# Nanobody designs against endoribonuclease YbeY

The target is endoribonuclease YbeY from the Patescibacteria group.

Target sequence: MTDNFEVLNMTKGTLPSVPFEKIKTAILGEKYDLSLVFCGNRKSRELNRTYRDKDYPTNVLSFPLDKKSGEIFINPHVAKREASKFDKNYKNFVGFLFIHGCLHLKGMEHGSTMEKAELKFCKEFGI

Starting nanobody, numbered sequentially along the chain: QVQLVESGGGLVQPGGSLRLSCAASGSISNSIRVGWYRQAPGKQRELVAHITLAGRINYADSVKGRFTISRDNAKNTVYLQMNSLKPEDTAVYYCNEERASGIDYYGRAIGTENSWGQGTQVTVSS

Predicted complex (target, then binder):
């Protein structure tokens, strides 16, 4: 674990065996300061209500802090429930959500370019 | 929007201590960042310390080891303990709360809004 990458699990469950640090480094670079937080339904709902005006928990939210720092919040309970909608098992869906969040922090917007990058990194990391 | 009110400033001698408090009118537990900035006469406002949404704490190099930021989410209050004060710490200290002004379709913050207090004067002088 480097000083530039932190994983915090605020939930009771174990984290899936996704290579988060390798993914983060590949997308954002070794010197990008990233915190990955796994949070439950209550915190996820609070953030979703606060920032998206939606009163339900969501799977991922990304917050750029600076040009070289950001924070990603993933709700594993929602991820488990939604994984099959994306034709992925739970582990791979968490990996996908993390790739997605990192691409957003890199400054990418939704569209064909971001979708191609998602496919590339999912393939690279077996997701 | 939350309102922020600073207190605890004053005149102290070099080597002294002060504790600043920032009372927020509402919850700050979901703020992207909360913290303290300062502005000395003729200088730009600069970061002193902040706490991020994930709980990461950052300090300006000039205050590391001397200042400690903390927050009490139940009281909606942010604190700055300032020890070993130096004349160059003289400034107006501002509490700041930062929130996203919007978030895109895919859950990414796209802008920020800042709430600022009125400031509290800290003067370190013999």
């Amino acid at each position: 674990m480097t000083d530039n990458f932190e994983v915090l699990n605020m939930t009771k469950g174990t984290l899936p065996s996704v290579p988060f640090e390798k993914i983060k480094t590949a997308i954002l670079g070794e010197k990008y300061d990233l915190s990955l937080v796994f949070c439950g339904n209550r915190k996820s709902r609070e953030l979703n209500r606060t920032y998206r005006d939606k009163d339900y928990p969501t799977n991922v939210l990304s917050f750029p802090l600076d040009k070289k720092s950001g924070e990603i919040f993933i709700n594993p309970h929602v991820a488990k429930r939604e994984a099959s909608k994306f034709d992925k098992n739970y582990k791979n869906f968490v990996g996908f959500l993390f790739i997605h969040g990192c691409l957003h922090l890199k400054g990418m917007e939704h569209g064909s370019t971001m979708e191609k990058a998602e496919l590339k990194f999912c393939k690279e990391f077996g997701i | 929007q939350v309102q922020l009110v600073e207190s605890g400033g004053g005149l102290v001698q070099p080597g002294g201590s002060l504790r600043l408090s920032c009372a927020a009118s509402g919850s700050i537990s979901n703020s992207i960042r909360v913290g303290w900035y300062r502005q000395a006469p003729g200088k730009q406002r600069e970061l002193v310390a902040h706490i991020t949404l994930a709980g990461r704490i950052n300090y300006a190099d000039s205050v590391k080891g001397r200042f400690t930021i903390s927050r009490d989410n139940a009281k909606n209050t942010v604190y700055l303990q300032m020890n070993s004060l130096k004349p160059e710490d003289t400034a107006v200290y501002y509490c700041n709360e930062e929130r996203a002004s919007g978030i895109d379709y895919y859950g990414r913050a796209i802008g920020t809004e800042n709430s600022w207090g009125q400031g509290t004067q800290v003067t370190v002088s013999s």

All structures and binding effects described here are computed, not measured.

## The target's strands and histidines

Against the target, the A54V+R56H+R108I variant is predicted to perform worse than the starting design. Binder V54 reaches beyond target E71 to S35, V37 and F73, and I108 adds contact with target S62. However, binder R56 forms a salt bridge with target E6 and a hydrogen bond to S35, whereas H56 manages only a hydrogen bond to E6. Losing the charge pair may outweigh the extra packing.

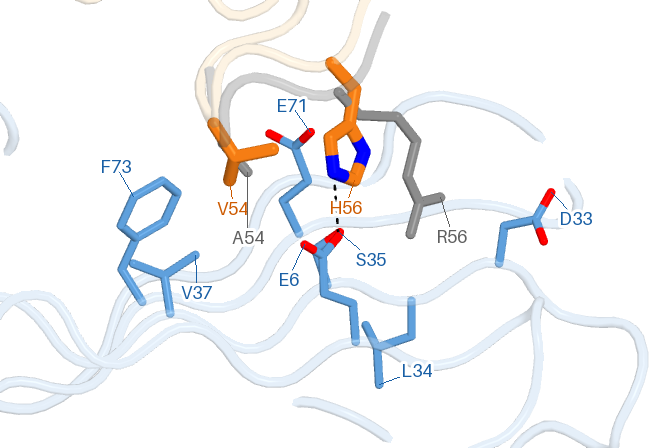
A54V and R56H near target E6, S35, V37 and E71, with old side chains gray, new ones orange and target residues blue. Dashes in these pictures mark polar contacts in a single prediction; a bond that most other predictions lack is treated as absent in the text.

Given S31G+G107M+R108Q, the model expects improved binding, and this design becomes the running best. Binder M107 keeps the backbone hydrogen bonding to target S62 and adds side-chain contact with R52 and L61. Like the arginine before it, Q108 lies against target H104, but it also hydrogen-bonds to that residue's backbone and touches P64. Binder position 31 only grazes target Y51 either way.

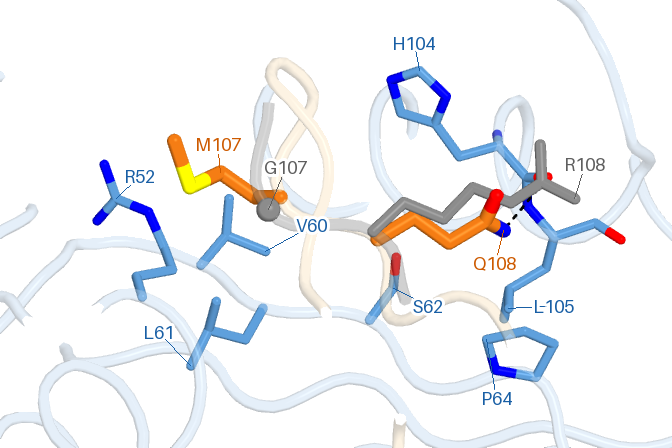
R108Q and G107M near target R52, L61, S62, P64 and H104.

## The hydrophobic patch around target F63

Introducing I32G+L53A+R56M sharply decreases predicted affinity, and the binder can no longer be placed reliably. In the running best, binder I32 rests on target F63, L53 nestles among L47, F63 and F73, and R56 hydrogen-bonds to S35. Trimming both aliphatic side chains probably leaves this nonpolar patch uncovered, while methionine lacks arginine's hydrogen-bond donors.

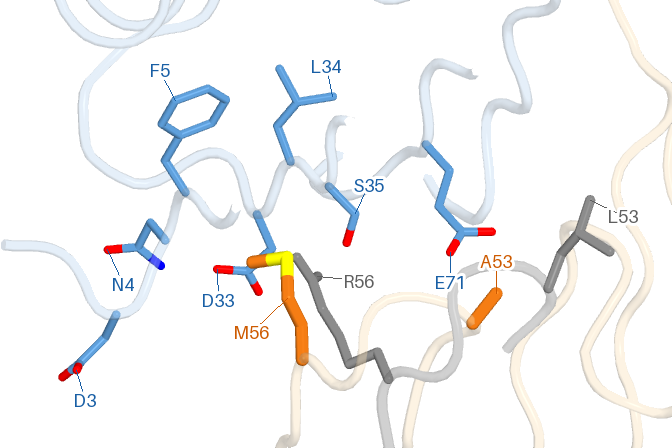
R56M and L53A, with target D33, L34, S35 and E71 among the residues drawn.

If I32L+L53V+A100Y goes ahead, the running best is expected to remain by far the better binder. Binder L32 adds target L65 to its contacts, and Y100 stays against target Y51 while hydrogen-bonding to the P64 backbone. The shorter V53 loses target L47, though, and binder R33, R99 and I103 lose packing against target L65, Y51 and L61, respectively. An underfilled patch or a bulky tyrosine shifting the loops could be responsible.

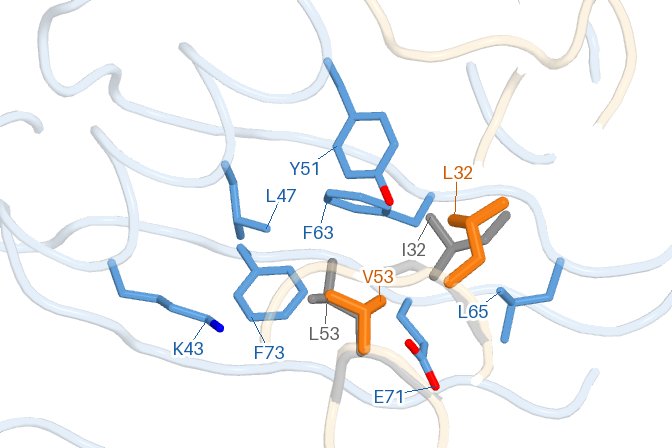
L53V and I32L near target L47, F63, L65 and F73.

## The CDR3 tyrosine and the CDR2 turn

The Y106S variant is predicted to perform worse than the running best. Binder Y106 lies against target H104 and H110, hydrogen-bonds to H110, and makes a backbone hydrogen bond to H100. Serine retains contact only with H104, and binder R99 also slips off target Y51. The tyrosine's size and ring apparently help it span the histidines.

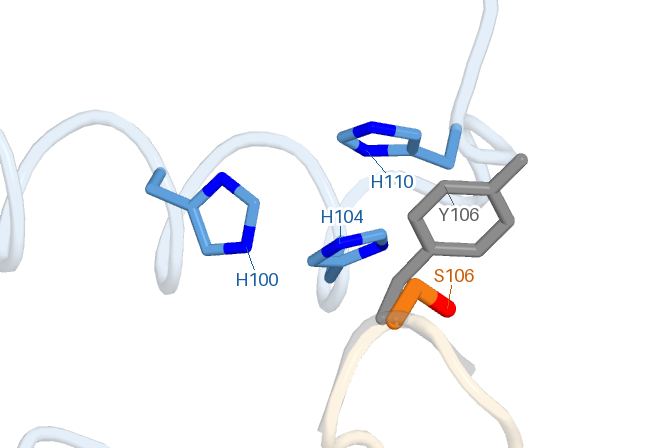
Y106S beside target H100, H104 and H110.

With A54Y+R56I+Y106R, the model expects greatly diminished binding and finds no dependable arrangement of the complex. Binder A54 sits against target E71 and hydrogen-bonds to it through the backbone, so a tyrosine may not fit. The design also gives up binder R56's bond to target S35 and the ring that meets the histidines, leaving the cause unresolved.

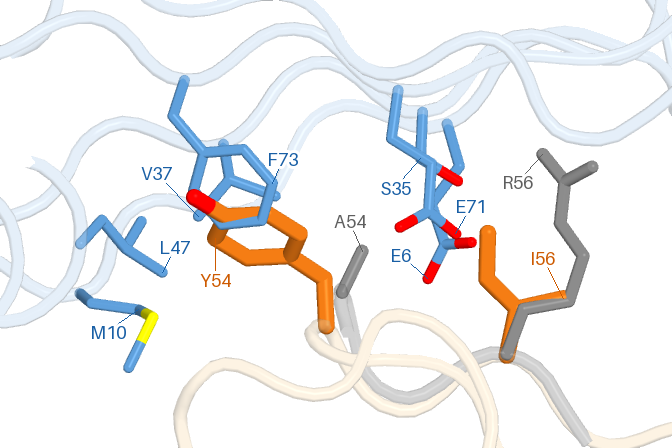
A54Y and R56I laid onto the earlier design's pose, near target E6, S35, V37 and E71.

## CDR1 and CDR2, from target K43 to E71

Introducing G31S increases predicted affinity, so the original serine returns in the new running best. Both residues make only glancing contact with target Y51, and the contacts do not explain the gain. Serine may steady CDR1 better than flexible glycine does.

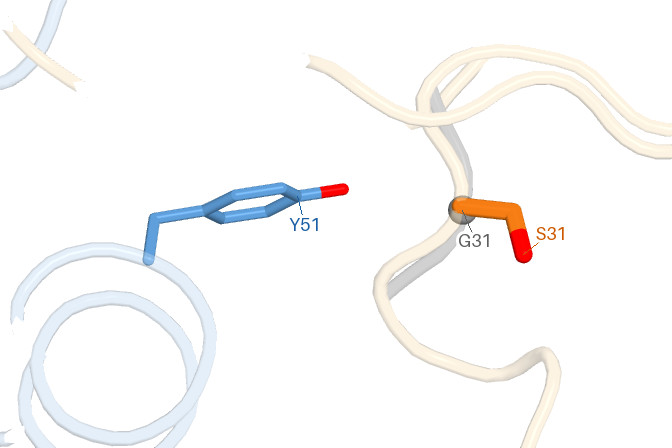
G31S beside target Y51.

If S29T+T52S+L53Y is adopted, the running best is predicted to remain much the stronger binder, and the variant's placement is uncertain. Binder S29 bonds to target K43 through its backbone, which threonine could also do. Binder T52 touches target L65 and hydrogen-bonds to E71, and serine would keep the hydroxyl but drop the methyl. L53Y is the most drastic change, plausibly crowding target L47, F63 and F73.

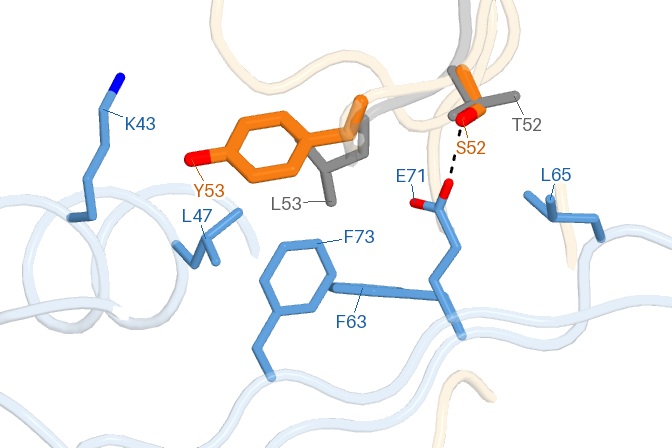
L53Y and T52S near target L47, F63, L65, E71 and F73.

The S31I+A54G+R56E variant performs far worse than the running best in the prediction, with no trustworthy binding mode. Binder R56 pairs with target E6 and bonds to the D3 backbone, so glutamate would put like charges together. Glycine also removes the methyl that binder A54 sets against target E71, and isoleucine adds bulk near target Y51.

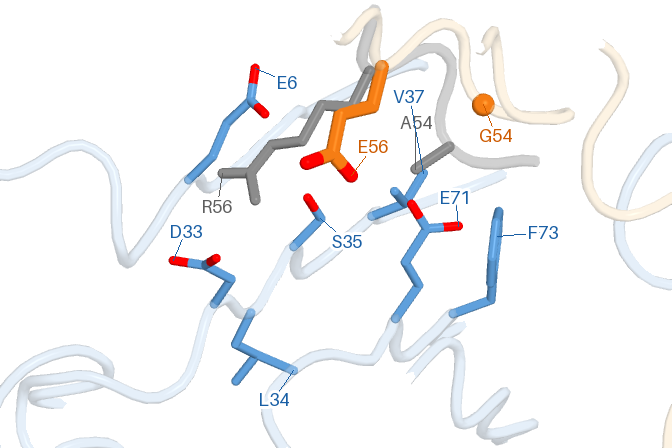
R56E and A54G laid onto the earlier design's pose, near target E6, D33, S35 and E71.

Given A54E alone, the model expects much weaker binding and cannot settle on a bound position. The substitution puts a longer, negative side chain where binder A54 meets target E71. Charge repulsion and crowding are both reasonable explanations.

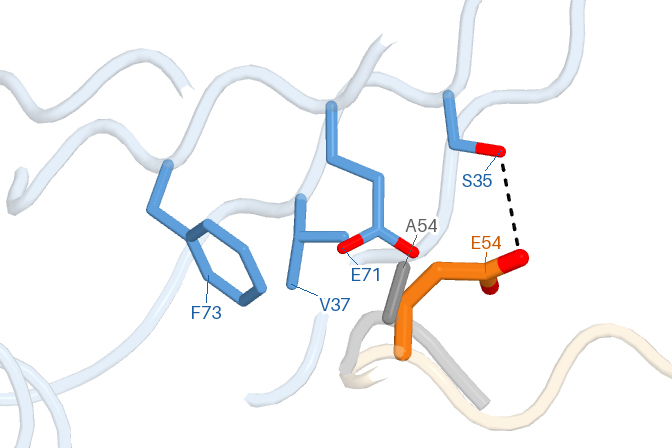
A54E near target S35, V37, E71 and F73.

Introducing S31T+A54D+Y106R greatly lowers predicted affinity and leaves the docking unresolved. Binder D54 again brings an acid up to target E71, and R106 replaces the ring lying against target H104 and H110. Threonine at binder position 31, which only brushes target Y51, seems the mildest change, though none is tested separately.

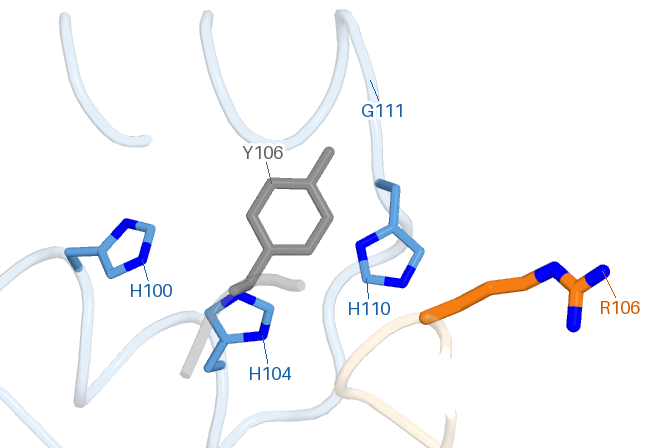
Y106R laid onto the earlier design's pose, near target H100, H104 and H110.

If R33K+L53R+Y106G goes ahead, the running best is expected to stay far ahead, and no credible complex emerges. Binder R33 forms a salt bridge with target D66, lies along L65 and bonds to its backbone, a combination lysine may not reproduce. R53 would bury a charge among target L47, F63 and F73, and G106 offers the histidines no side chain.

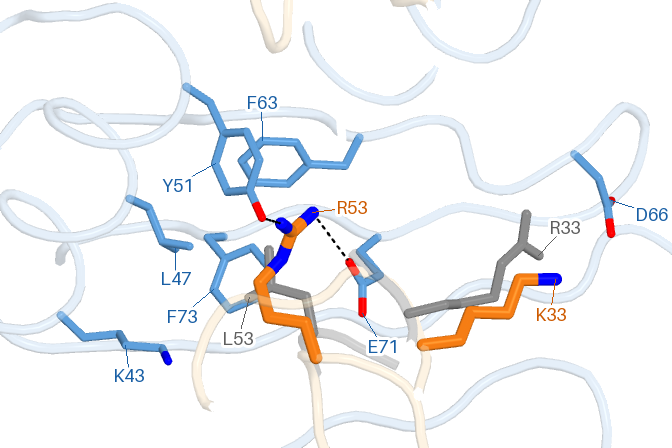
L53R and R33K near target L47, F63, D66 and F73.

## The loops around target Y51, R52 and F63

The G102K+Y105D+M107G variant is predicted to outperform the running best and takes its place. Binder K102, like the glycine, only skims target Y51. D105 comes just within reach of target R52, whereas the tyrosine has no stable contact. G107 gives up methionine's packing against target R52, T58 and L61 but keeps the backbone pairing with S62.

The gains appear next door: binder I103 pairs backbones with target Y51 and reaches F63, and binder D104 makes a backbone hydrogen bond to target R52. Meanwhile, binder Y106 loses target H104, and Q108 loses target S62. CDR3 seems to reseat as a whole, so no single substitution can be credited.

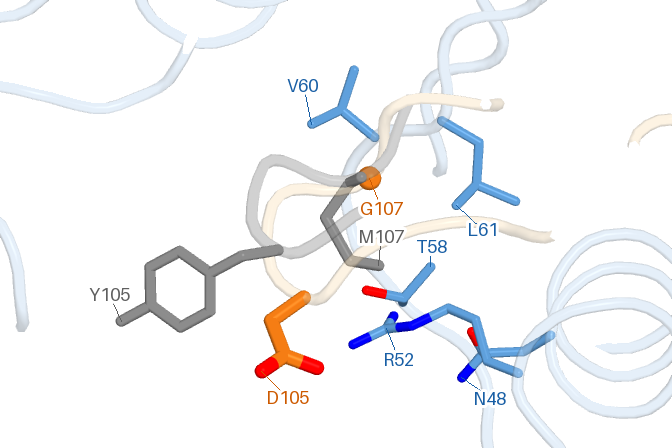
M107G and Y105D near target R52, T58 and L61.

Given I32V, the model expects essentially unaltered binding, and the running best keeps its isoleucine. The smaller side chain loses target L65 but still touches F63, suggesting that the L65 contact is dispensable at this position.

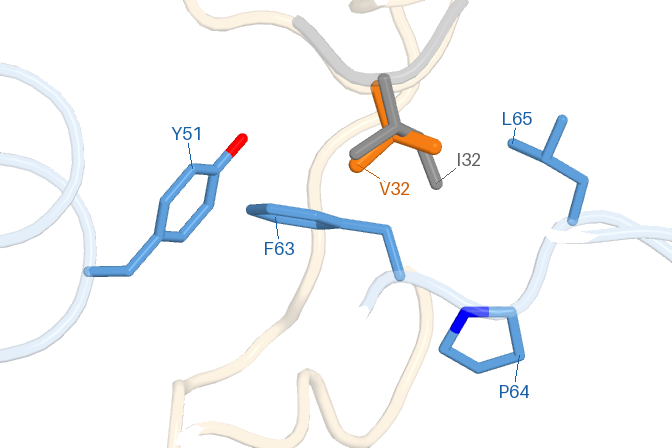
I32V beside target F63 and L65.

Introducing R56H+R99G+Q108D decreases predicted affinity. Binder H56 hydrogen-bonds to target E6 and S35 but lacks the salt bridge that R56 now makes with E71. G99 nearly loses target Y51, and D108 trades glutamine's hydrogen bonds to target H104 for bonds to S62 and H100. Binder D105 gains a salt bridge with target R52 and A109 a bond to target H104, but I103 and Y106 lose their backbone bonds to target Y51 and H100. The new polar contacts apparently do not compensate.

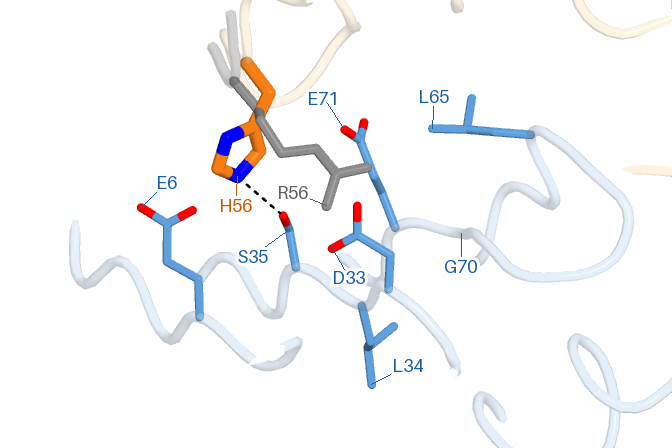
R56H near target E6, S35 and E71.

If I32V+R99T+D104Y is adopted, the running best is predicted to remain the better binder by a wide margin. Binder V32 still touches target F63 and L65, and T99 still touches Y51, but binder Y104 loses aspartate's backbone bond to target R52. Binder I103, Y106 and Q108 also lose hydrogen bonds, to target Y51, H100 and H104. Since I32V alone is tolerated, the CDR3 substitutions probably unsettle that loop.

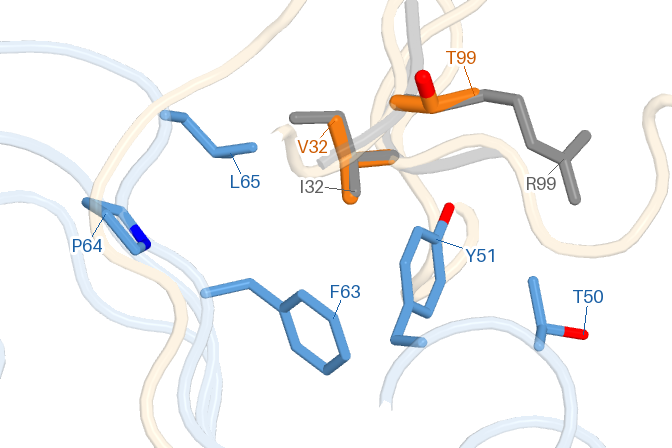
I32V and R99T near target Y51, F63 and L65.

## What the target wants from a binder

The best design overall differs from the start by G102K+Y105D+R108Q. It is predicted to bind far better, with a confidently modelled interface.

Final sequence: QVQLVESGGGLVQPGGSLRLSCAASGSISNSIRVGWYRQAPGKQRELVAHITLAGRINYADSVKGRFTISRDNAKNTVYLQMNSLKPEDTAVYYCNEERASKIDDYGQAIGTENSWGQGTQVTVSS

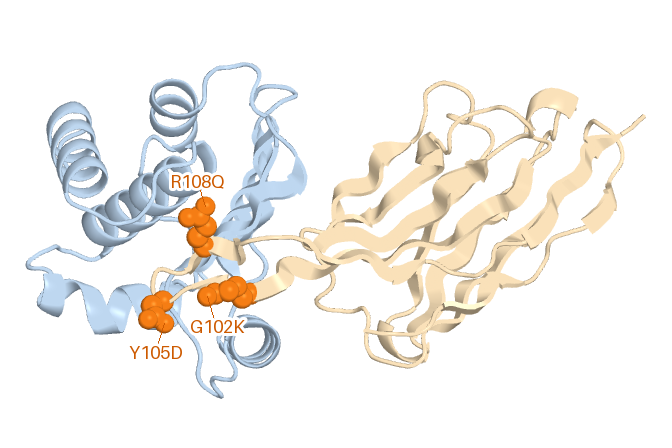
The final complex, with the target pale blue, the binder pale orange and the side chains that differ from the start as orange spheres.

The predictions favor aliphatic side chains over the target's L47, F63 and F73 patch. Binder position 32 accepts isoleucine or valine, while every design replacing L53 fares far worse, although always with other substitutions present.

Around the target's acidic residues, they favor binder R33 facing D66, R56 within reach of E6 or E71, and T52 and a small, neutral A54 against E71. Avoid an acid at binder position 54. Bulk there and loss of arginine at 56 also look unfavorable, though the evidence comes from combined substitutions.

In CDR1, serine is preferred to glycine at 31, and the unchanged N30 hydrogen-bonds to target K43, T50 and Y51. In CDR3, the predictions favor tyrosine at 106 and glutamine at 108 by the target's histidines, with R99 and A100 against target Y51. They also favor a loop that keeps backbone hydrogen bonds from binder I103, D104, G107 and A109 to target Y51, R52 and S62. Avoid adding side-chain contacts at the expense of that fit.